# Designing a nanobody against a response regulator

Covering a protein surface means stripping water from it, and every buried polar group then needs a new partner. Our site, on a response regulator transcription factor from Chloroflexota, mixes nonpolar side chains with lysine and arginine across helices, loops and a strand. The problem is where to offer hydrocarbon, where a hydrogen bond and where a charge.

Target sequence, possibly a single domain: MPATILIVEDHDVVRKSLREWLGAVFPSFDLVEAATGEEAVTLARERPLRAVVMDIGLPQMSGIEATRRIKQAAPATEVVILTIHEGAAYRADATAAGASAYVPKRKMRALLVPTLTALLRTQEESCAAA

Starting nanobody: QVQLQESGGGLVQAGGSLRLSCAASGTIFSINFMGWYRQAPGKEREFVATISRSGFAYYADSVKGRFTISRDNAKNTVYLQMNSLKPEDTAVYYCAVYKTPPRTFIITDEYWGQGTQVTVSS

The predicted pose of the binder on its target:
């Protein structure tokens, strides 16, 4: 069964564009969507997620709080925060919540794919090949 | 503090090639990603290519197949080999580097070079 990447974004057009883009880059992965932090936490509890691309600015539950709950429920799930917020306080909160990465949206074209690629390769034990 | 020095820009006829270099100095041990952006007159700065410390390269669609990014970690230098150049490749090319803490991809700092002009005549 293919591993799953969850995309969490409340804006439908943005979320579908991310799914289309990441689906083209990672065609062996199952891409699923959530529009809220609550839905994302529910999905993480119901099924194994290899990675989550998480916006902070979600309705009701923030992406930081969703990250914290996902990491508590599924510590092996990699969470990549993708957000317009670039302040040190946001990065500190994301780190404390257990995020694996923090990518500003203005840099997503350059950094999101290389970041996900690095995180998805951790199971390969590639560092031991030296 | 990271200092970046680009070189290799210039004037070239369409169909030609150029190789850009960018050497990083200063506090360089936490640099994870190195890359290239470009800005044509009157346009927004746009992504060209990025390479990770491990050597994974990623390209904008407009340059894929024509440009190759590479990196020498011992020299902390990133290169952009630009082949089959077109007039629309004319821009100032900027080197950028991104720091992350160990074992994470939390982008903490970004640094930019001053840019190097590439002009492709028709």
């Amino acid at each position: 069964m293919p591993a799953t990447i969850l995309i969490v974004e409340d804006h439908d057009v943005v979320r579908k564009s991310l799914r289309e883009w990441l689906g083209a880059v990672f065609p062996s992965f199952d891409l699923v969507e959530a529009a809220t932090g609550e839905e994302a936490v529910t999905l993480a509890r119901e099924r194994p997620l290899r990675a989550v691309v998480m916006d902070i600015g979600l309705p009701q539950m923030s992406g930081i709080e969703a990250t914290r709950r996902i990491k508590q429920a599924a510590p092996a799930t990699e969470v990549v925060i993708l957000t317009i917020h670039e302040g040190a306080a946001y990065r500190a909160d994301a780190t404390a919540a257990g995020a694996s990465a923090y990518v500003p949206k203005r840099k997503m074209r350059a950094l999101l794919v290389p970041t996900l690629t690095a995180l998805l390769r951790t199971q390969e034990e590639s560092c031991a090949a030296a | 503090q990271v200092q970046l020095q680009e070189s290799g820009g210039g004037l070239v006829q369409a169909g030609g090639s150029l190789r850009l270099s960018c050497a990083a100095s200063g506090t360089i041990f936490s640099i994870n990603f190195m890359g290239w952006y470009r800005q044509a007159p009157g346009k927004e700065r746009e992504f060209v290519a990025t390479i990770s410390r491990s050597g994974f390269a990623y390209y904008a669609d407009s340059v894929k197949g024509r440009f190759t990014i590479s990196r020498d970690n011992a020299k902390n230098t990133v290169y952009l080999q630009m082949n089959s150049l077109k007039p629309e490749d004319t821009a100032v090319y900027y080197c950028a580097v991104y720091k992350t803490p160990p074992r994470t991809f939390i982008i903490t700092d970004e640094y930019w070079g001053q840019g190097t002009q590439v002009t492709v005549s028709s």

All structures and outcomes here are computed, not measured, and real binding may differ. Numbering is sequential along each chain and follows no antibody scheme. Each mutant is built on and compared with the baseline, the best design so far.

## Y98E

The binder's Y98, in CDR3, rests against target K107 and L111. With Y98E, the binder is predicted to hold the target more firmly. Glutamate keeps only the L111 contact, so the contacts do not explain the gain, although an acid may suit this basic neighborhood. Y98E enters the baseline.

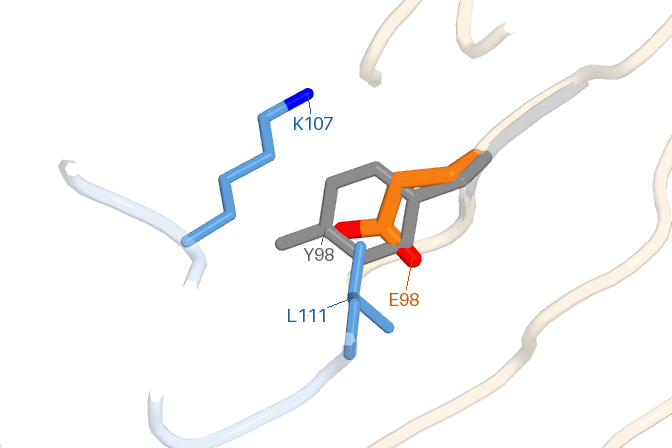
Y98E beside K107 and L111, with the old side chain gray, the new one orange and target residues blue. Dashes in these pictures mark polar contacts in a single prediction; the text counts only contacts that most of the models share.

## F56Q

F56, in the binder's CDR2, covers P114 and T117 on a target helix. Modeling suggests that, upon F56Q, the binder loses much of its affinity. No reliable complex emerges, probably because a polar amide replaces the ring's nonpolar contact poorly.

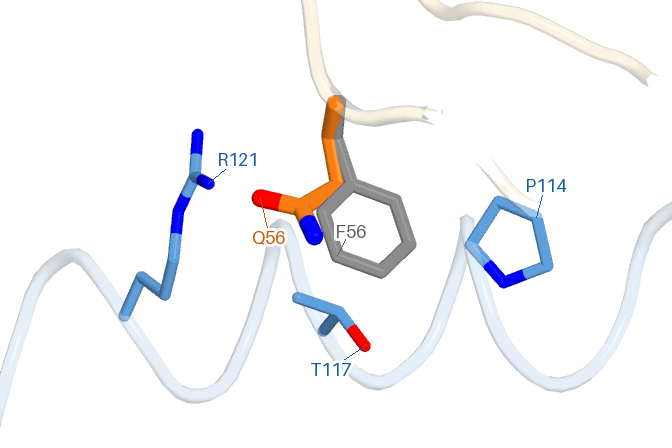
F56Q laid onto the baseline pose, near target P114, T117 and R121.

## F33Y, F56I and P101L

On the binder, F33 in CDR1 touches target L111 and P114, F56 covers P114 and T117, and P101 in CDR3 has no lasting partner. With these mutations, the binder may well bind more avidly in the model. Y33 keeps the ring contacts and adds hydrogen bonds to the side chain and backbone of target T115. I56 extends its contacts to A118 and R121, while L101 just grazes T95. The new hydroxyl and broader nonpolar contact could both help, but we cannot divide the credit. All three are carried forward.

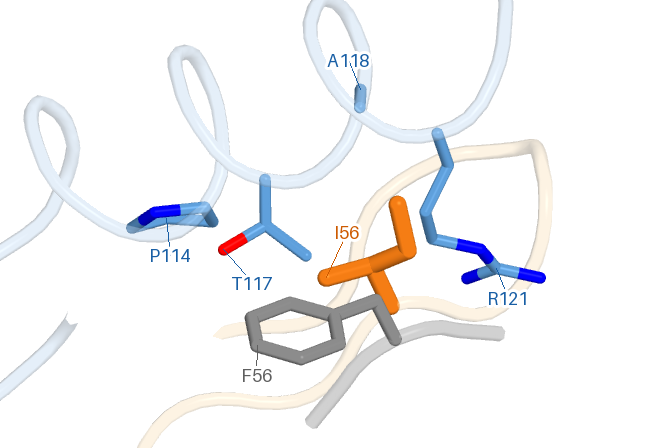
F56I against target P114, T117, A118 and R121.

## T50S and Y58E

In the binder's CDR2, T50 brushes target A110, L111 and P114, and Y58 lies over V113 and P114. With this pair, the binder is expected to hold the target far less firmly, and its placement becomes uncertain. A charge facing valine and proline is a plausible cause, though T50S may contribute.

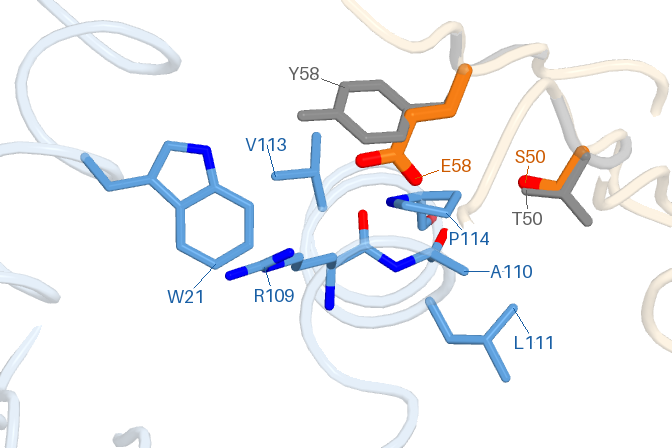
Y58E and T50S on the baseline pose, near target W21, A110, V113 and P114.

## Y58R and E98Y

Binder Y58 covers target V113 and P114, while E98 touches L111 and, in the current baseline, forms a salt bridge with K107. Modeling suggests a large loss of affinity upon these mutations, with no convincing arrangement of the chains. Reverting position 98 undoes an earlier gain, and arginine brings charge to a nonpolar patch, so either could be responsible.

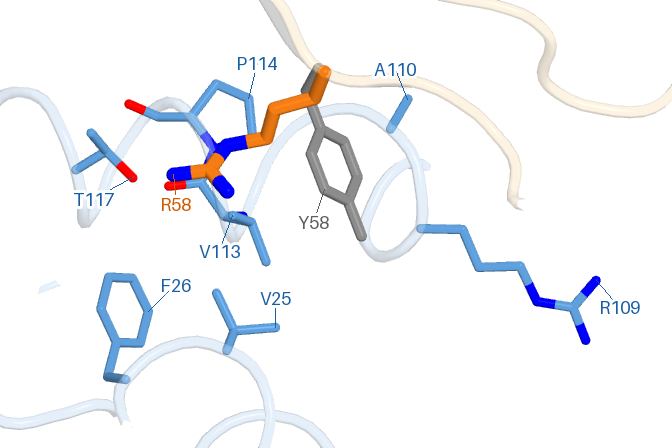
Y58R on the baseline pose, near target R109, V113 and P114.

## I56V and I106R

Binder I56 spans target P114, T117, A118 and R121, and I106, in CDR3, nestles against R91, A99, A101 and Y102. With both replaced, the binder may well bind far less avidly, as the model cannot dock it with confidence. Arginine could clash with or repel R91, but the shorter valine is not tested separately.

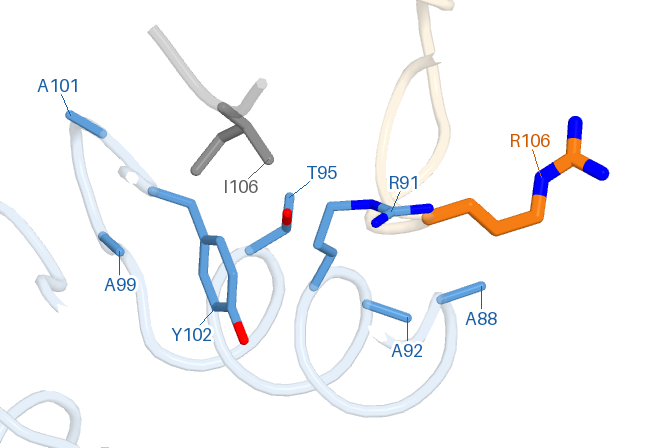
I106R on the baseline pose, near target R91, A99, A101 and Y102.

## A57T

The binder's A57, in CDR2, makes no persistent contact. With A57T, the binder is predicted to hold the target about as firmly. Threonine also stays clear of the target, which likely explains the indifference. The baseline keeps alanine.

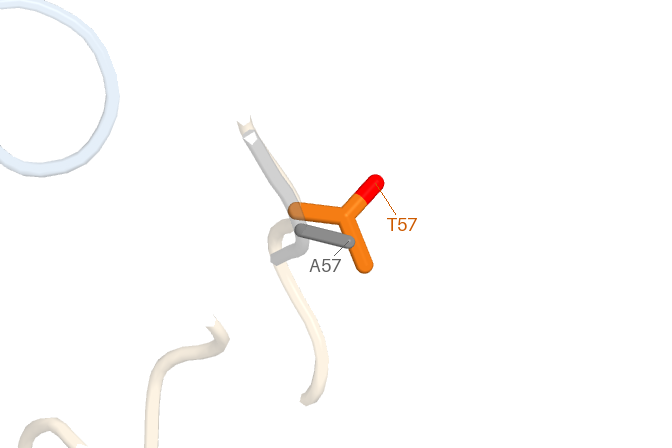
A57T, with no target residue close enough to draw.

## Y58N

This mutant changes only binder Y58, the ring over target V113 and P114. Modeling suggests that, upon Y58N, the binder loses affinity. Asparagine still touches P114 and hydrogen-bonds to the backbone of R109 and A110, but gives up V113, and binder Y33 loses its P114 contact. The new hydrogen bonds apparently cannot repay the lost nonpolar surface.

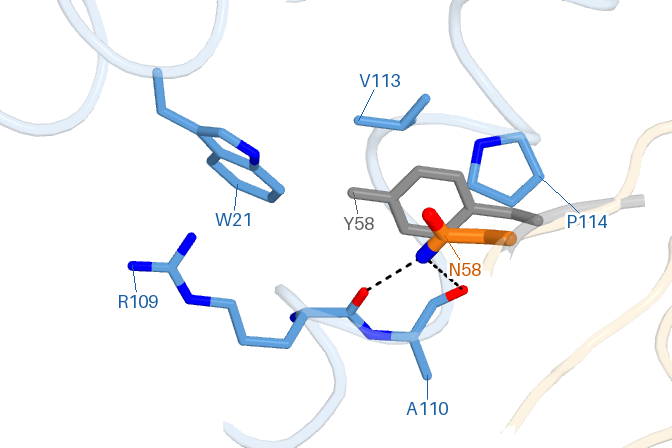
Y58N among target R109, A110, V113 and P114.

## Y58I, L101I and E110P

Besides Y58 on target V113 and P114, this mutant alters binder L101, which skims T95, and E110, which forms salt bridges with R106 and K107. With all three changed, the binder may well bind far less avidly, and no dependable complex is predicted. Proline removes the charge and constrains the CDR3 backbone, while isoleucine lacks tyrosine's reach. The costs cannot be separated.

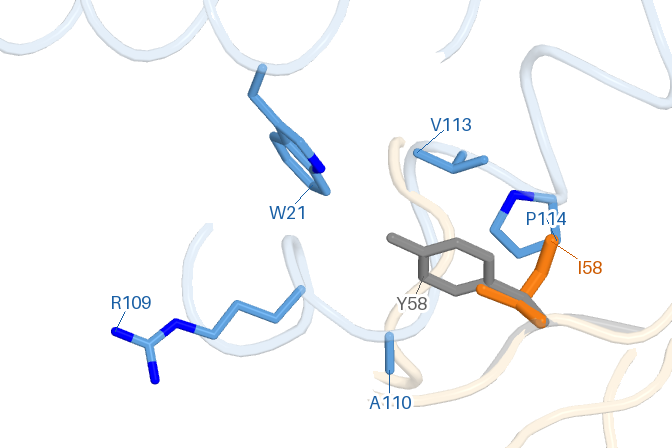
Y58I on the baseline pose, near target W21, V113 and P114.

## I106V

Binder I106 sits against target R91, A99, A101 and Y102. With I106V, the binder is expected to hold the target less firmly. Valine keeps these partners except A99, and binder Y33 loses its hydrogen bond to the T115 backbone. One carbon fewer probably fills the space less well.

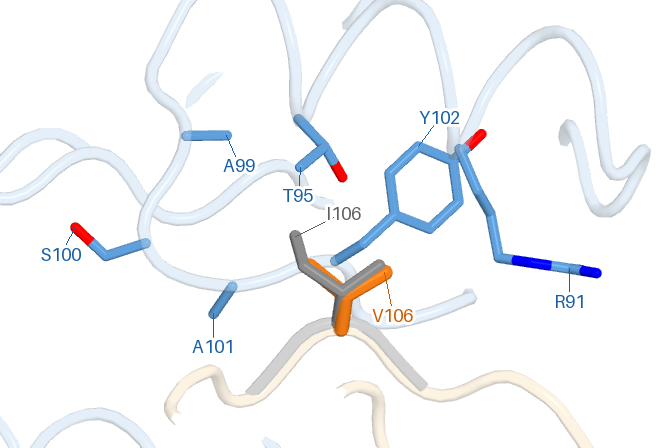
I106V beside target R91, A99, A101 and Y102.

## S30N

S30, in the binder's CDR1, has no regular target partner. Modeling suggests that, upon S30N, the binder retains about the same affinity. Asparagine finds no partner either, and binder I106 trades target A99 for T95 at no apparent cost. The baseline is unchanged.

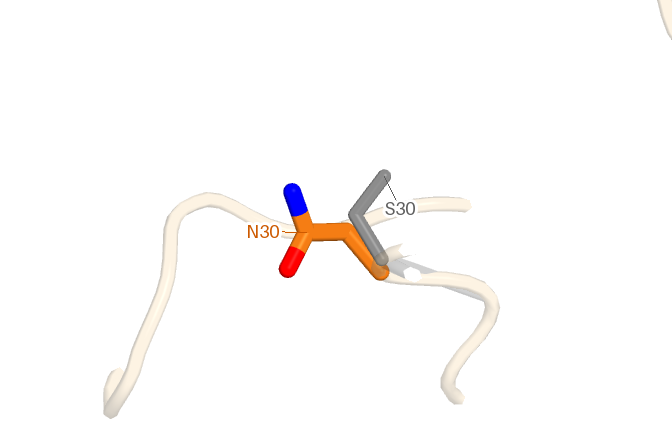
S30N, with no target residue within drawing range.

## T104D and F105A

In CDR3, binder T104 lightly touches target S100. F105 sets its ring against A101, T115, A118 and L119, and its backbone hydrogen-bonds to that of S100 and Y102. With this pair, the binder may well bind far less avidly, and the model settles on no trustworthy complex. Alanine could still make the backbone bonds, so the missing ring is a likely cause, though the added aspartate may also matter.

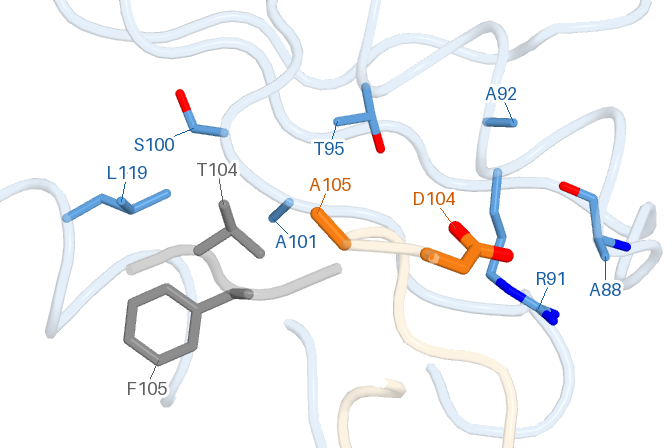
F105A and T104D on the baseline pose, near target S100, A101 and L119.

## Y33H

Binder Y33 touches target L111 and P114 and hydrogen-bonds to T115. With Y33H, the binder is predicted to hold the target far less firmly. Histidine keeps only L111, and binder I107 loses contact with target P104 and L111. The smaller, more polar ring seems unable to bridge this stretch of helix.

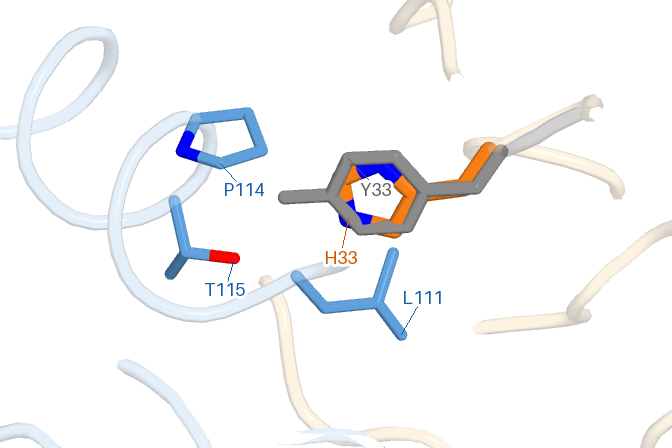
Y33H beside target L111, P114 and T115.

## I106E

We return to binder I106, against target R91, A99, A101 and Y102. Modeling suggests that, upon I106E, the binder loses much of its affinity, leaving no credible complex. Although R91 offers an opposite charge, burying a carboxylate among alanines and a tyrosine probably costs too much.

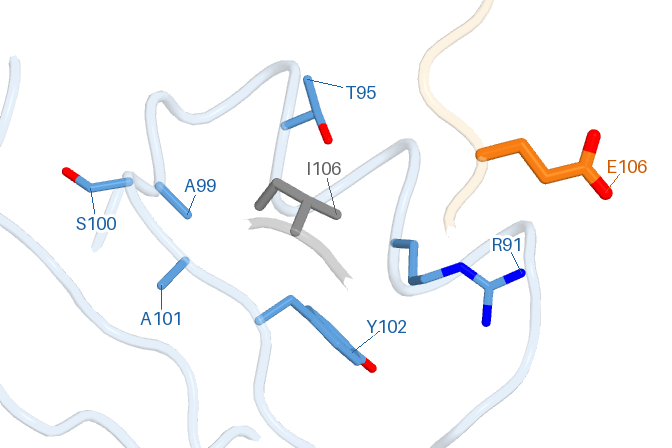
I106E on the baseline pose, near target R91, A99, A101 and Y102.

## Y33G

Binder Y33 links target L111, P114 and T115. With Y33G, the binder may well bind far less avidly, and its predicted position is unreliable. Glycine removes both ring and hydroxyl, presumably leaving a gap and loosening the loop.

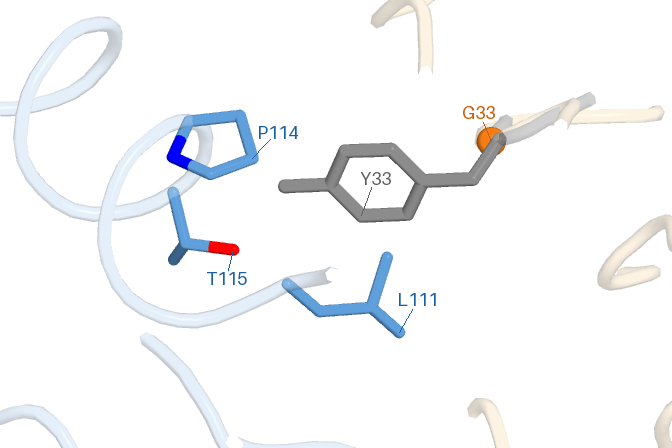
Y33G on the baseline pose, near target L111, P114 and T115.

## I56Q and T104V

Binder I56 covers target P114, T117, A118 and R121, while T104 only brushes S100. With these mutations, the binder is expected to hold the target far less firmly, and no well-defined complex appears. Glutamine at 56 already fared badly alone, making it the likelier cause, but T104V is not cleared.

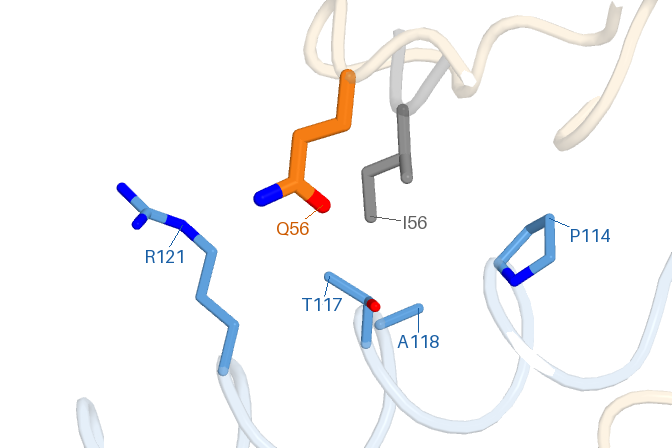
I56Q near target P114, T117, A118 and R121.

## S52I and A57T

Neither S52 nor A57, both in the binder's CDR2, touches the target consistently. Modeling suggests that, upon these mutations, the binder gains affinity. I52 makes light contact with target P114 and A118, and T57 remains unengaged. Binder T50 gains contact with P114 and a hydrogen bond to the A110 backbone, while Y33 gives up P114 and the T115 backbone. Since A57T alone was neutral, S52I probably drives the gain by extending the nonpolar face. Both are kept.

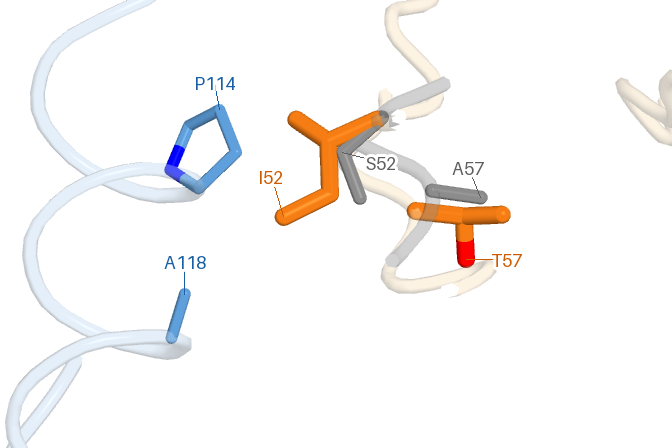
S52I and A57T, with target P114 and A118.

## The resulting design

This last mutant is the best overall, carrying F33Y, S52I, F56I, A57T, Y98E and P101L. It is predicted to bind far better than the starting nanobody, through a confidently modeled interface.

Final sequence: QVQLQESGGGLVQAGGSLRLSCAASGTIFSINYMGWYRQAPGKEREFVATIIRSGITYYADSVKGRFTISRDNAKNTVYLQMNSLKPEDTAVYYCAVEKTLPRTFIITDEYWGQGTQVTVSS

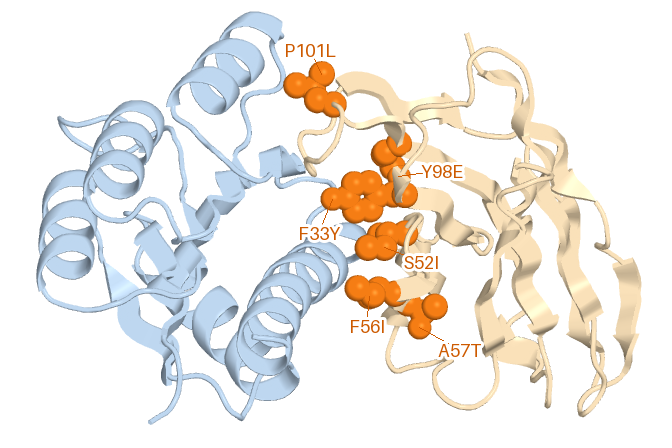
The final complex, with the target pale blue, the binder pale orange and side chains that differ from the start as orange spheres.

## What this target wants

Along the target helix around P114, the predictions favor broad, mostly nonpolar coverage. Binder position 33 suits a large aromatic, with tyrosine also hydrogen-bonding to T115. Position 58 suits tyrosine, which covers V113 and P114 and bonds to W21. Position 56 suits isoleucine or phenylalanine, with isoleucine at 52 alongside.

At the target strand, the favored design pairs the backbones of binder F105 and I107 with Y102, tucks the F105 ring against the neighboring helix, and fills position 106 with isoleucine. Acids sit at binder 98 and 110, facing target K107 and R106. The evidence for F105 and E110 rests on contacts and combined mutations only.

The predictions disfavor shrinking binder 33, 58 or 106, placing glutamine at 56, or placing an acid at 106 despite the nearby arginine. Charges at 58 also look unpromising, though they were never tested alone. Positions 30 and 57, away from the contact surface, tolerate the small polar substitutions tried.